# Substitutions in a minibinder against a GGDEF domain-containing protein

A phenylalanine on one of the target's helices is the most distinctive residue of this site, with side chains from both the strands and a helix of the binder gathered around it. The target is a GGDEF domain-containing protein from Enterocloster clostridioformis, possibly a single domain of it, and the binder is a 70-residue miniprotein. All structures and binding changes described here are computational predictions, not experimental observations.

Target sequence: MTDEILETKALKVERDRDGLTGVGNRLAYEHMLRHKNSHTEEIPGSGFFMCDLNDLKGVNDRFGHDRGDEYIRRSADIIREAFPGAPLFRIGGDEFVVQLDGLGQDQVFRGILAMERAVKAYSDGNVFPAGIAAGYAFFDPGKDVSLESTLARADT

Starting binder sequence: MSLESLRIKIVHSPDKKSRAISFIGPKPLSVKAIKAQLEAAGVKKERLTIEPDDEDGTSLRVTVEIEDDD

Backbone model:
């Protein structure tokens, strides 16, 4: 039945999405990496922007998990808006990854500035100082023997 | 490119007239290169202050002055 096919497709989408933020989840992220590793012509031009939220544990401990969830949701919105159209994944409680494929360094810097502006606006409206730490790297055939090497440089 | 990988800290700035971003590299960072990228991203040069955060030059604090009267 057509309805059963649509329901099955909806269940598959839920498997690939983070329930709190609606961005890609860890499974979707891992699938993206496996795809690139199986299609090595897609590795050149790869880039990753890896984010972690400042002191989410402290926010949860002092203000409760509902407030921590709000912090996570708002941060996902900030990151998504900073890199419009770029795939975004939540891969841990406080960790996000943006796929930077096809973006230039100027677009990355514009995203960083947009994030900074939005974080300040959010932090000014709250009782806790919101913050995002990030790192990025683009695949460099002179430095990277694999995508894992590129990811490690982004995570440093 | 010299800026193909960087660490960034975006934290609350207590100064309501400015915004701050720390750029952190594994090696000393070029102020000229960071400034050029920020200008290409639309920040006016007269509103930028870029200062080392550490003695080695591997961390630069960028302060962007918020202009109310333009």

That phenylalanine is the target's F109, which forms a nonpolar patch with I112 and L113. Alongside it, the binder's first strand pairs with the target strand carrying I132, A134 and Y136. Residues numbered above 100 belong to the target, as does F49, and all others belong to the binder. Each mutant is compared with its parent, the best design up to that point.

## 1. I21K and A40G

I21, on the binder's second strand, packs against I112 and E116, while A40, on its first helix, only grazes R110. Together the substitutions are predicted to weaken binding greatly. The mutant has no reliable docked structure. A charge beside nonpolar I112 is a plausible cause, although glycine could also loosen the helix.

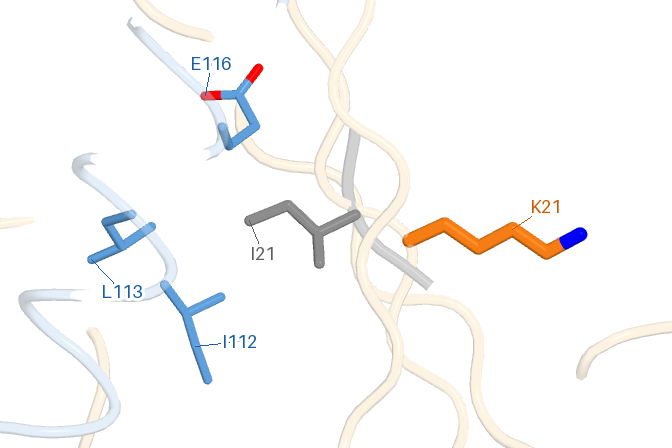
I21K modelled on the parent's pose near I112, L113 and E116, with the old side chain gray, the new one orange and target residues blue. Throughout, dashed lines are the polar contacts of just the one model drawn; the text counts only contacts that most of the models share.

## 2. I34K

I34 lies on the first helix and rests against F109. With lysine here, computed binding goes down. K34 still packs on F109, but L3 and E4 lose their backbone hydrogen bonds to Y136 and F138. Lysine may suit this nonpolar spot poorly enough to shift the binder and loosen its N-terminus.

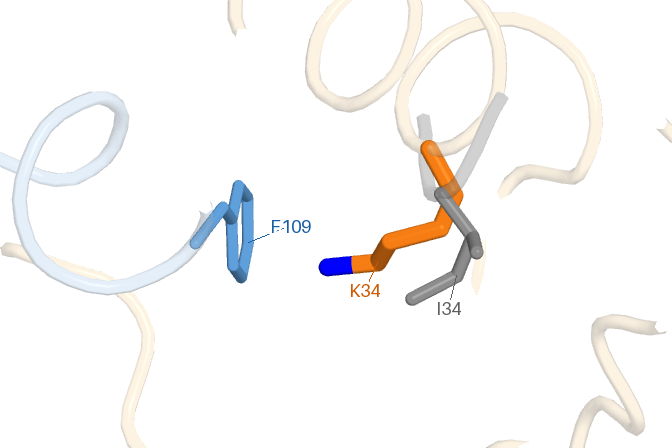
I34K beside the target's F109.

## 3. D15Q and R19H

D15 is a loop residue with no persistent target contact. R19, on the second strand, packs on E116 and K120, forms a salt bridge with E116 and lies near the similarly charged R117. Predicted binding is essentially unchanged, and the parent is kept. Q15 stays free of the target, while H19 retains the packing and hydrogen-bonds to E116. Relief from R117 may offset the lost salt bridge.

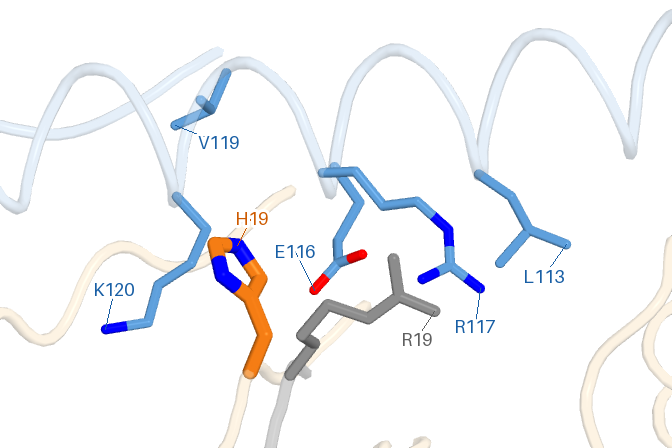
R19H among the target's L113, E116, R117, V119 and K120.

## 4. L3Q and I10L

L3, in the N-terminal loop, packs on Q105 and makes a backbone hydrogen bond to Y136. I10, on the first strand, packs on M115, E116 and V119 and pairs with I132. This combination is expected to hurt binding.

L10 keeps those contacts and adds packing on I132, whereas Q3 holds only a backbone hydrogen bond to Q105. The S5–R153 hydrogen bond disappears, as does packing of I8 on Y136 and H12 on S123. The first strand seems less well seated, and either substitution could be responsible.

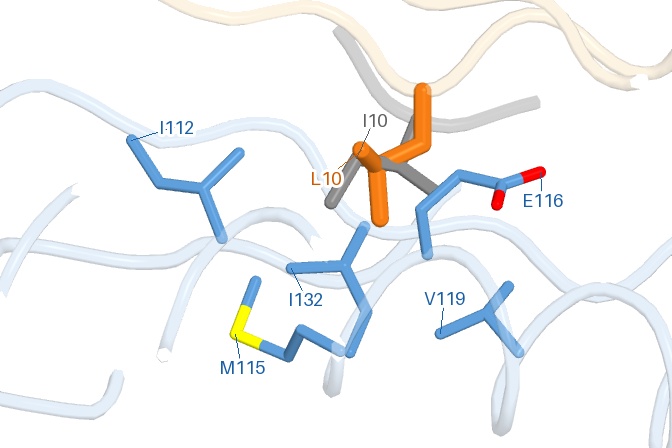
I10L with the target's I112, M115, E116, V119 and I132.

## 5. L38K

From the first helix, L38 packs against both F109 and L113. Lysine is predicted to weaken binding. K38 makes no lasting target contact, and I34 and A41 lose their packing on F109 and R110. The helix appears to ease away from the nonpolar patch, which a new D68–K120 salt bridge and I66 packing on E116 do not make up for.

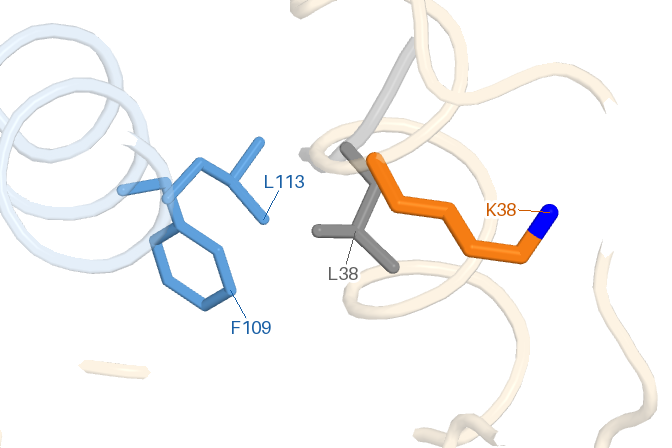
L38K next to the target's F109 and L113.

## 6. F23P and A40Y

F23, on the second strand, packs on F109 and I112, and A40 lies at the edge of contact with R110. Computed binding drops sharply, and no dependable complex emerges. Proline removes both the aromatic ring and a backbone NH, so it probably harms the strand as well as the interface. The tyrosine's share cannot be separated out.

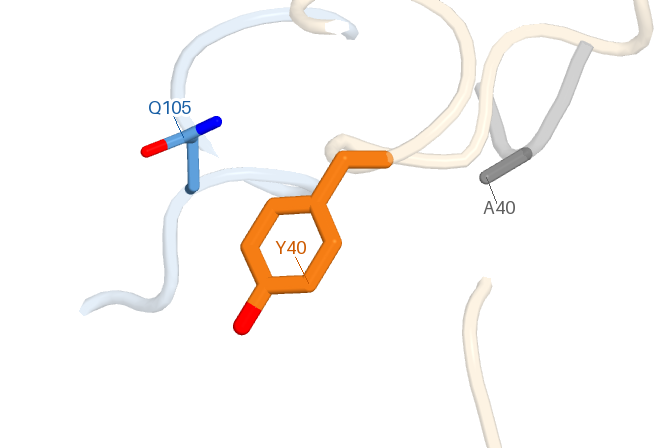
A40Y placed on the parent's pose, with the target's Q105.

## 7. I21K and F23N

I21 and F23 lie side by side on the second strand, both touching I112 and reaching E116 and F109 respectively. Replacing them is expected to hurt binding severely. The mutant's placement on the target is uncertain. A charge and a small amide would leave the patch without much of its nonpolar cover.

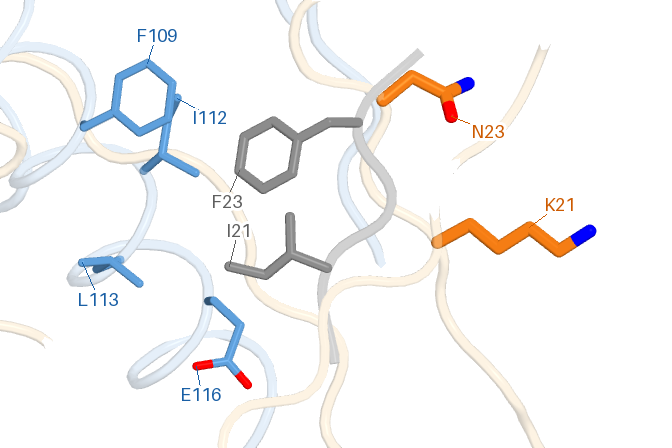
I21K and F23N overlaid on the parent's pose at F109, I112, L113 and E116.

## 8. I34Y

Tyrosine replaces the helix isoleucine that packs on F109. The prediction is a large loss of binding. No trustworthy pose is available to explain it, but the ring may be too bulky for its surroundings in this parent.

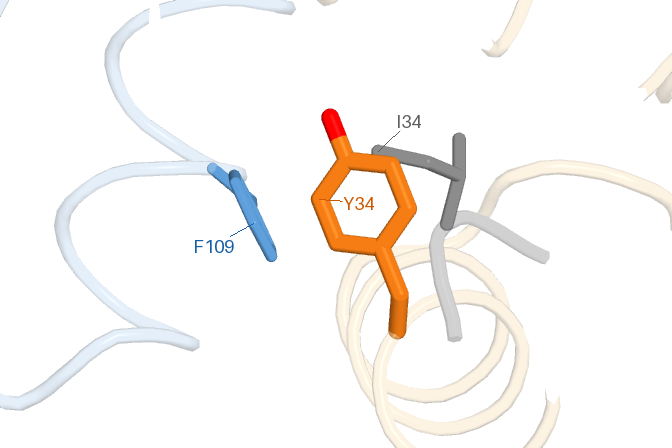
I34Y and the target's F109.

## 9. S13D

S13 sits in the loop after the first strand and has no stable contact with the target. Aspartate is predicted to strengthen binding, and this mutant becomes the parent. D13 has no stable contact either, so the contacts do not explain the gain. An effect on loop shape is one possibility.

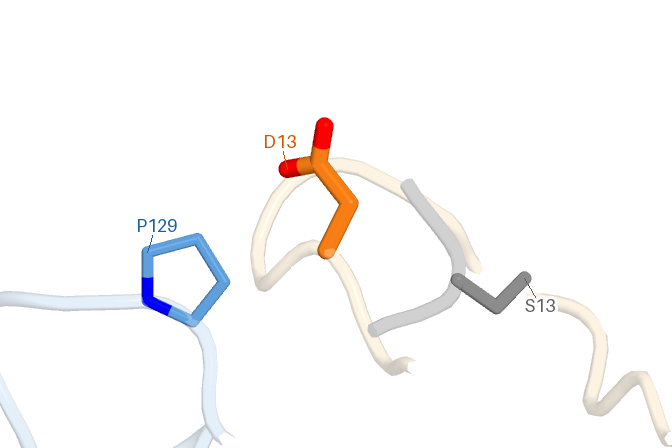
S13D near the target's P129, with the parent laid onto the mutant's pose.

## 10. L3M and F23L

In the current parent, L3 packs on F109 and makes backbone hydrogen bonds to Q105 and Y136, while F23 packs on F109 and I112. Computed binding goes down with the pair of substitutions. M3 reproduces the leucine's contacts, but L23 leaves I112 and scarcely reaches F109, which points to position 23 as the likelier cause.

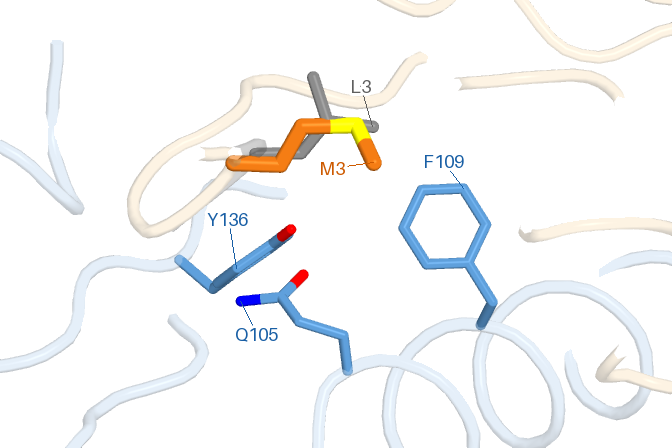
L3M with the target's Q105, F109 and Y136.

## 11. F23L

Here the phenylalanine covering F109 and I112 is replaced alone. This is predicted to weaken binding. L23 again only brushes F109, and a new backbone hydrogen bond from A40 to R110 does not compensate. Nonpolar character is apparently insufficient here without the reach and flat face of the ring.

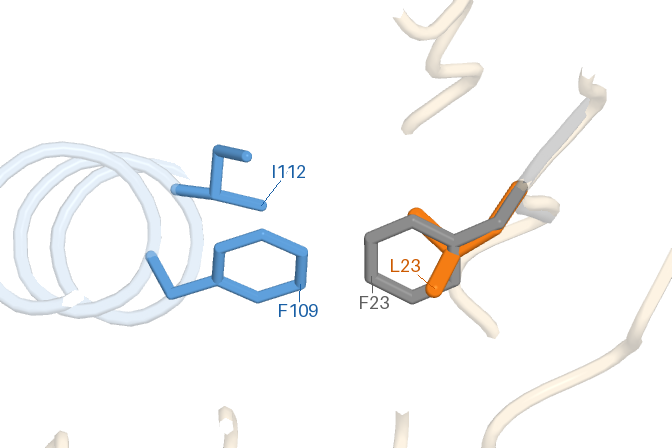
F23L facing the target's F109 and I112.

## 12. I34Y and Q37A

I34 and Q37, a helical turn apart, both pack on F109. The double substitution is expected to hurt binding. A37 keeps its contact, but Y34 hardly touches F109. L38 lets go of L113 and R19 stops packing on E116, while I21, A40 and I66 gain contacts with L113, R110 and E116 respectively.

The predicted loss is milder than for I34Y alone. Alanine may make room for the ring, although the parents also differ at position 13.

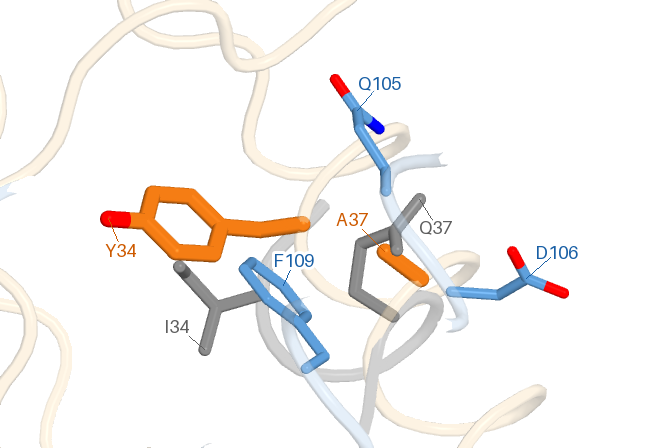
I34Y and Q37A near the target's Q105, D106 and F109.

## 13. E4N and A40R

E4, in the N-terminal loop, pairs its backbone with F138 but places a negative charge near D140. A40 makes only glancing contact with R110. Computed binding goes up, and both substitutions are carried forward.

N4 keeps the backbone pairing, packs on F138, and adds hydrogen bonds to the F138 backbone, R153 and, through its own backbone, Q105. R40 forms a salt bridge with D106. Removing a repulsion and adding an attraction could each contribute, and neither substitution is tested alone.

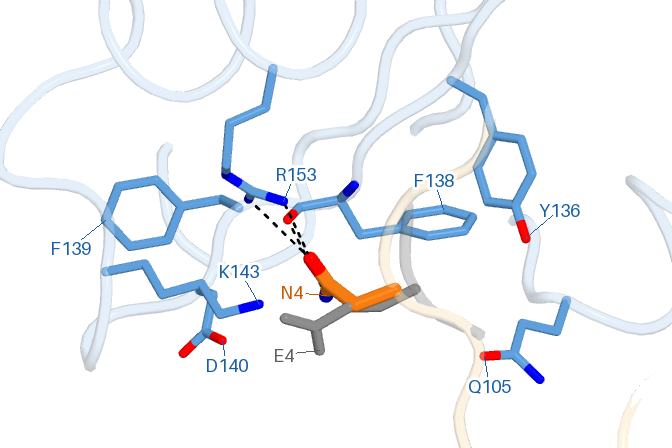
E4N among the target's Q105, Y136, F138, F139, D140, K143 and R153.

## 14. R7E and F23R

R7, on the first strand, packs on T156, and F23 covers F109 and I112. The mutant is predicted to bind far more weakly, and it finds no convincing pose. Arginine on the nonpolar patch is a likely cause, given the other results at position 23, but the charge reversal at position 7 may add to it.

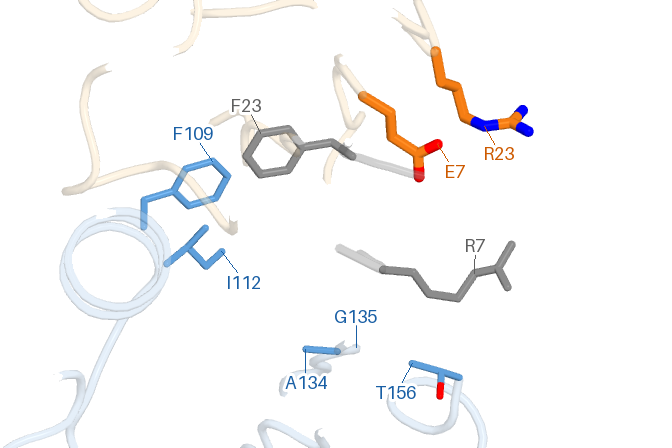
R7E and F23R set on the parent's pose, with the target's F109, I112, A134, G135 and T156.

## 15. I8V

I8, in the middle of the first strand, packs on I112 and Y136 and pairs with A134. Valine leaves computed binding about level and is not adopted. V8 loses Y136 but keeps I112 and the backbone pairing. A smaller β-branched residue seems to preserve what matters most here.

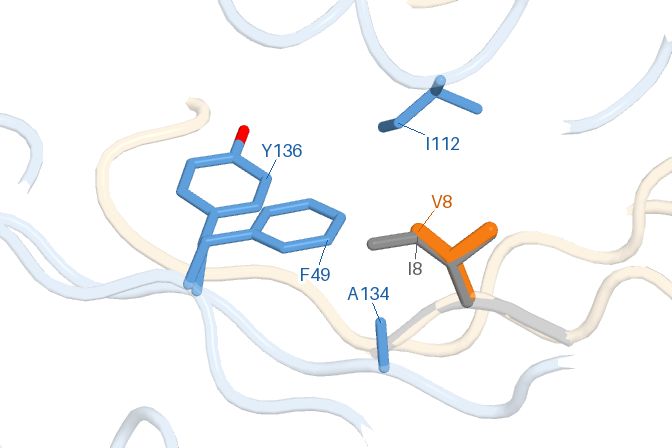
I8V surrounded by the target's F49, I112, A134 and Y136.

## 16. L6A and R19A

L6, on the first strand, packs on F109 and Y136 and pairs with the Y136 backbone. R19 packs on E116 and K120 and forms a salt bridge with E116. Shortening both is expected to hurt binding badly.

A6 keeps Y136 but loses F109, and A19 retains only packing on E116. I34 also leaves F109, and N4 loses its bond to Q105. The mutant with H19 tolerated loss of the salt bridge, so reduced packing is the likelier explanation, though it cannot be assigned to one position.

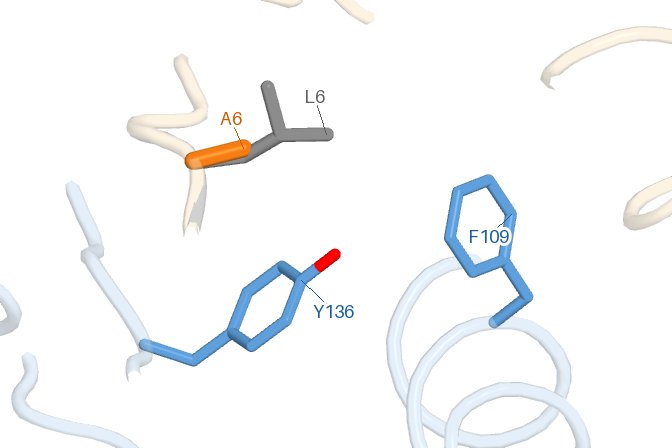
L6A beside the target's F109 and Y136.

## 17. L3V and L38Q

L3 packs on F109 and makes a backbone hydrogen bond to Y136, while L38 spans F109 and L113. Computed binding falls in this mutant. V3 bonds through its backbone to Q105 and Y136 but no longer packs on F109, and Q38 loses L113 and only skims F109. N4 gives up several contacts with Q105 and F138, while I66 gains E116. Both substitutions thin the cover on F109, which probably underlies the loss.

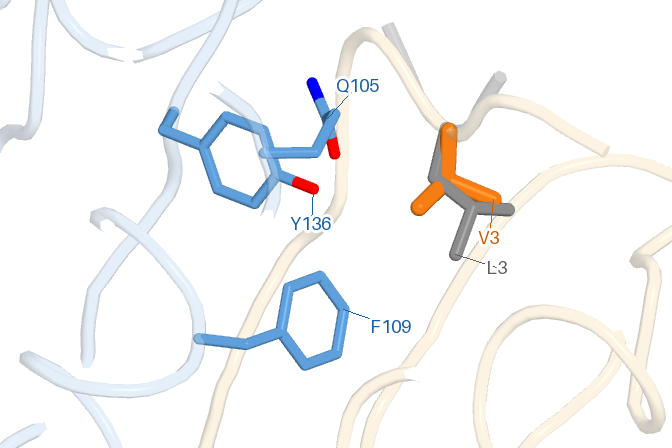
L3V with the target's Q105, F109 and Y136.

## 18. F23E

Glutamate replaces the ring that lies on F109 and I112. On its own, this is predicted to weaken binding drastically. No credible bound arrangement remains. A carboxylate would be costly to bury against these nonpolar side chains and would also give up the aromatic packing.

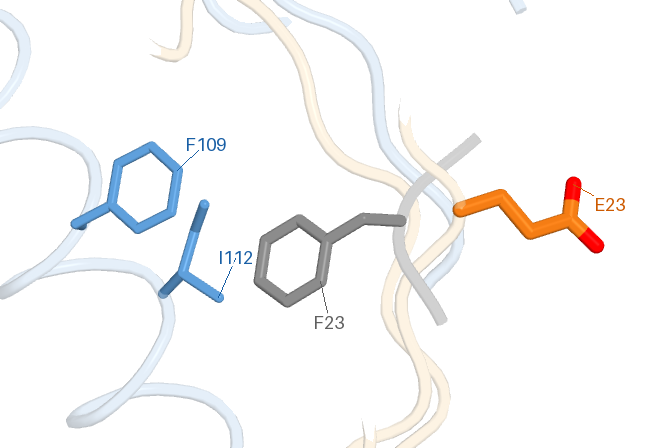
F23E superposed on the parent's pose at the target's F109 and I112.

## 19. H12G

H12, just past the first strand, packs on K120 and S123 and hydrogen-bonds to D124. Glycine is expected to help binding, and the substitution is kept.

G12 makes backbone hydrogen bonds to S123 and A130, D13 gains one to K120, P14 packs on S123, and M1 packs on Q105. These gains appear to outweigh the loss of the histidine's contacts, the N4 bond to Q105, and L6 and I34 packing on F109. Glycine probably lets the loop lie closer and extend the backbone pairing.

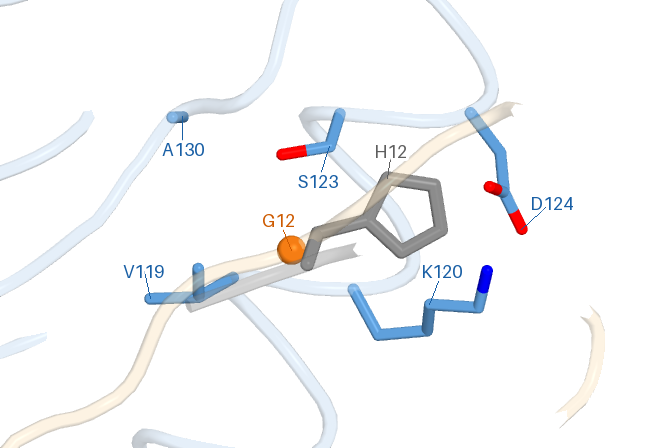
H12G with the target's V119, K120, S123, D124 and A130.

## The final design

The best design carries E4N, H12G, S13D and A40R. It is predicted to bind much more strongly than the starting design, and its interface is modelled with confidence.

Final binder sequence: MSLNSLRIKIVGDPDKKSRAISFIGPKPLSVKAIKAQLERAGVKKERLTIEPDDEDGTSLRVTVEIEDDD

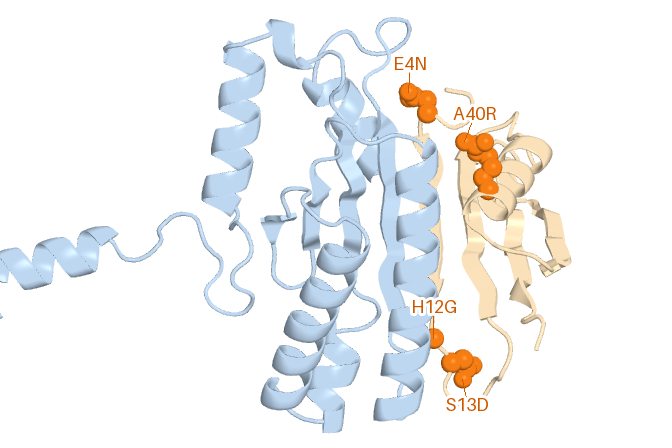
The whole final complex, with the target pale blue, the binder pale orange and the side chains that differ from the start as orange spheres.

## What the target asks of a binder

The predictions favor close nonpolar cover of F109, I112 and L113. Phenylalanine at binder position 23 has the strongest support, since even leucine lowers computed binding and glutamate lowers it greatly. Leucine at 38 and isoleucine at 34 are preferred to lysine, and tyrosine at 34 is also disfavored. I21, L3 and L6 are best retained, though their substitutions come only in pairs.

The other main element is backbone pairing, from binder positions 4, 6, 8, 10 and 12 to the target's F138, Y136, A134, I132 and A130. Isoleucine or valine suits position 8, and glycine is favored at 12. Aspartate at 13 is expected to help, for reasons the contacts leave open.

At the rim, the predictions favor the combination of a neutral asparagine at 4, near D140, and an arginine at 40 that reaches D106. Position 19 appears to accept histidine as well as arginine against E116. The main things to avoid are charged or polar side chains on the nonpolar patch and replacements too small to reach it.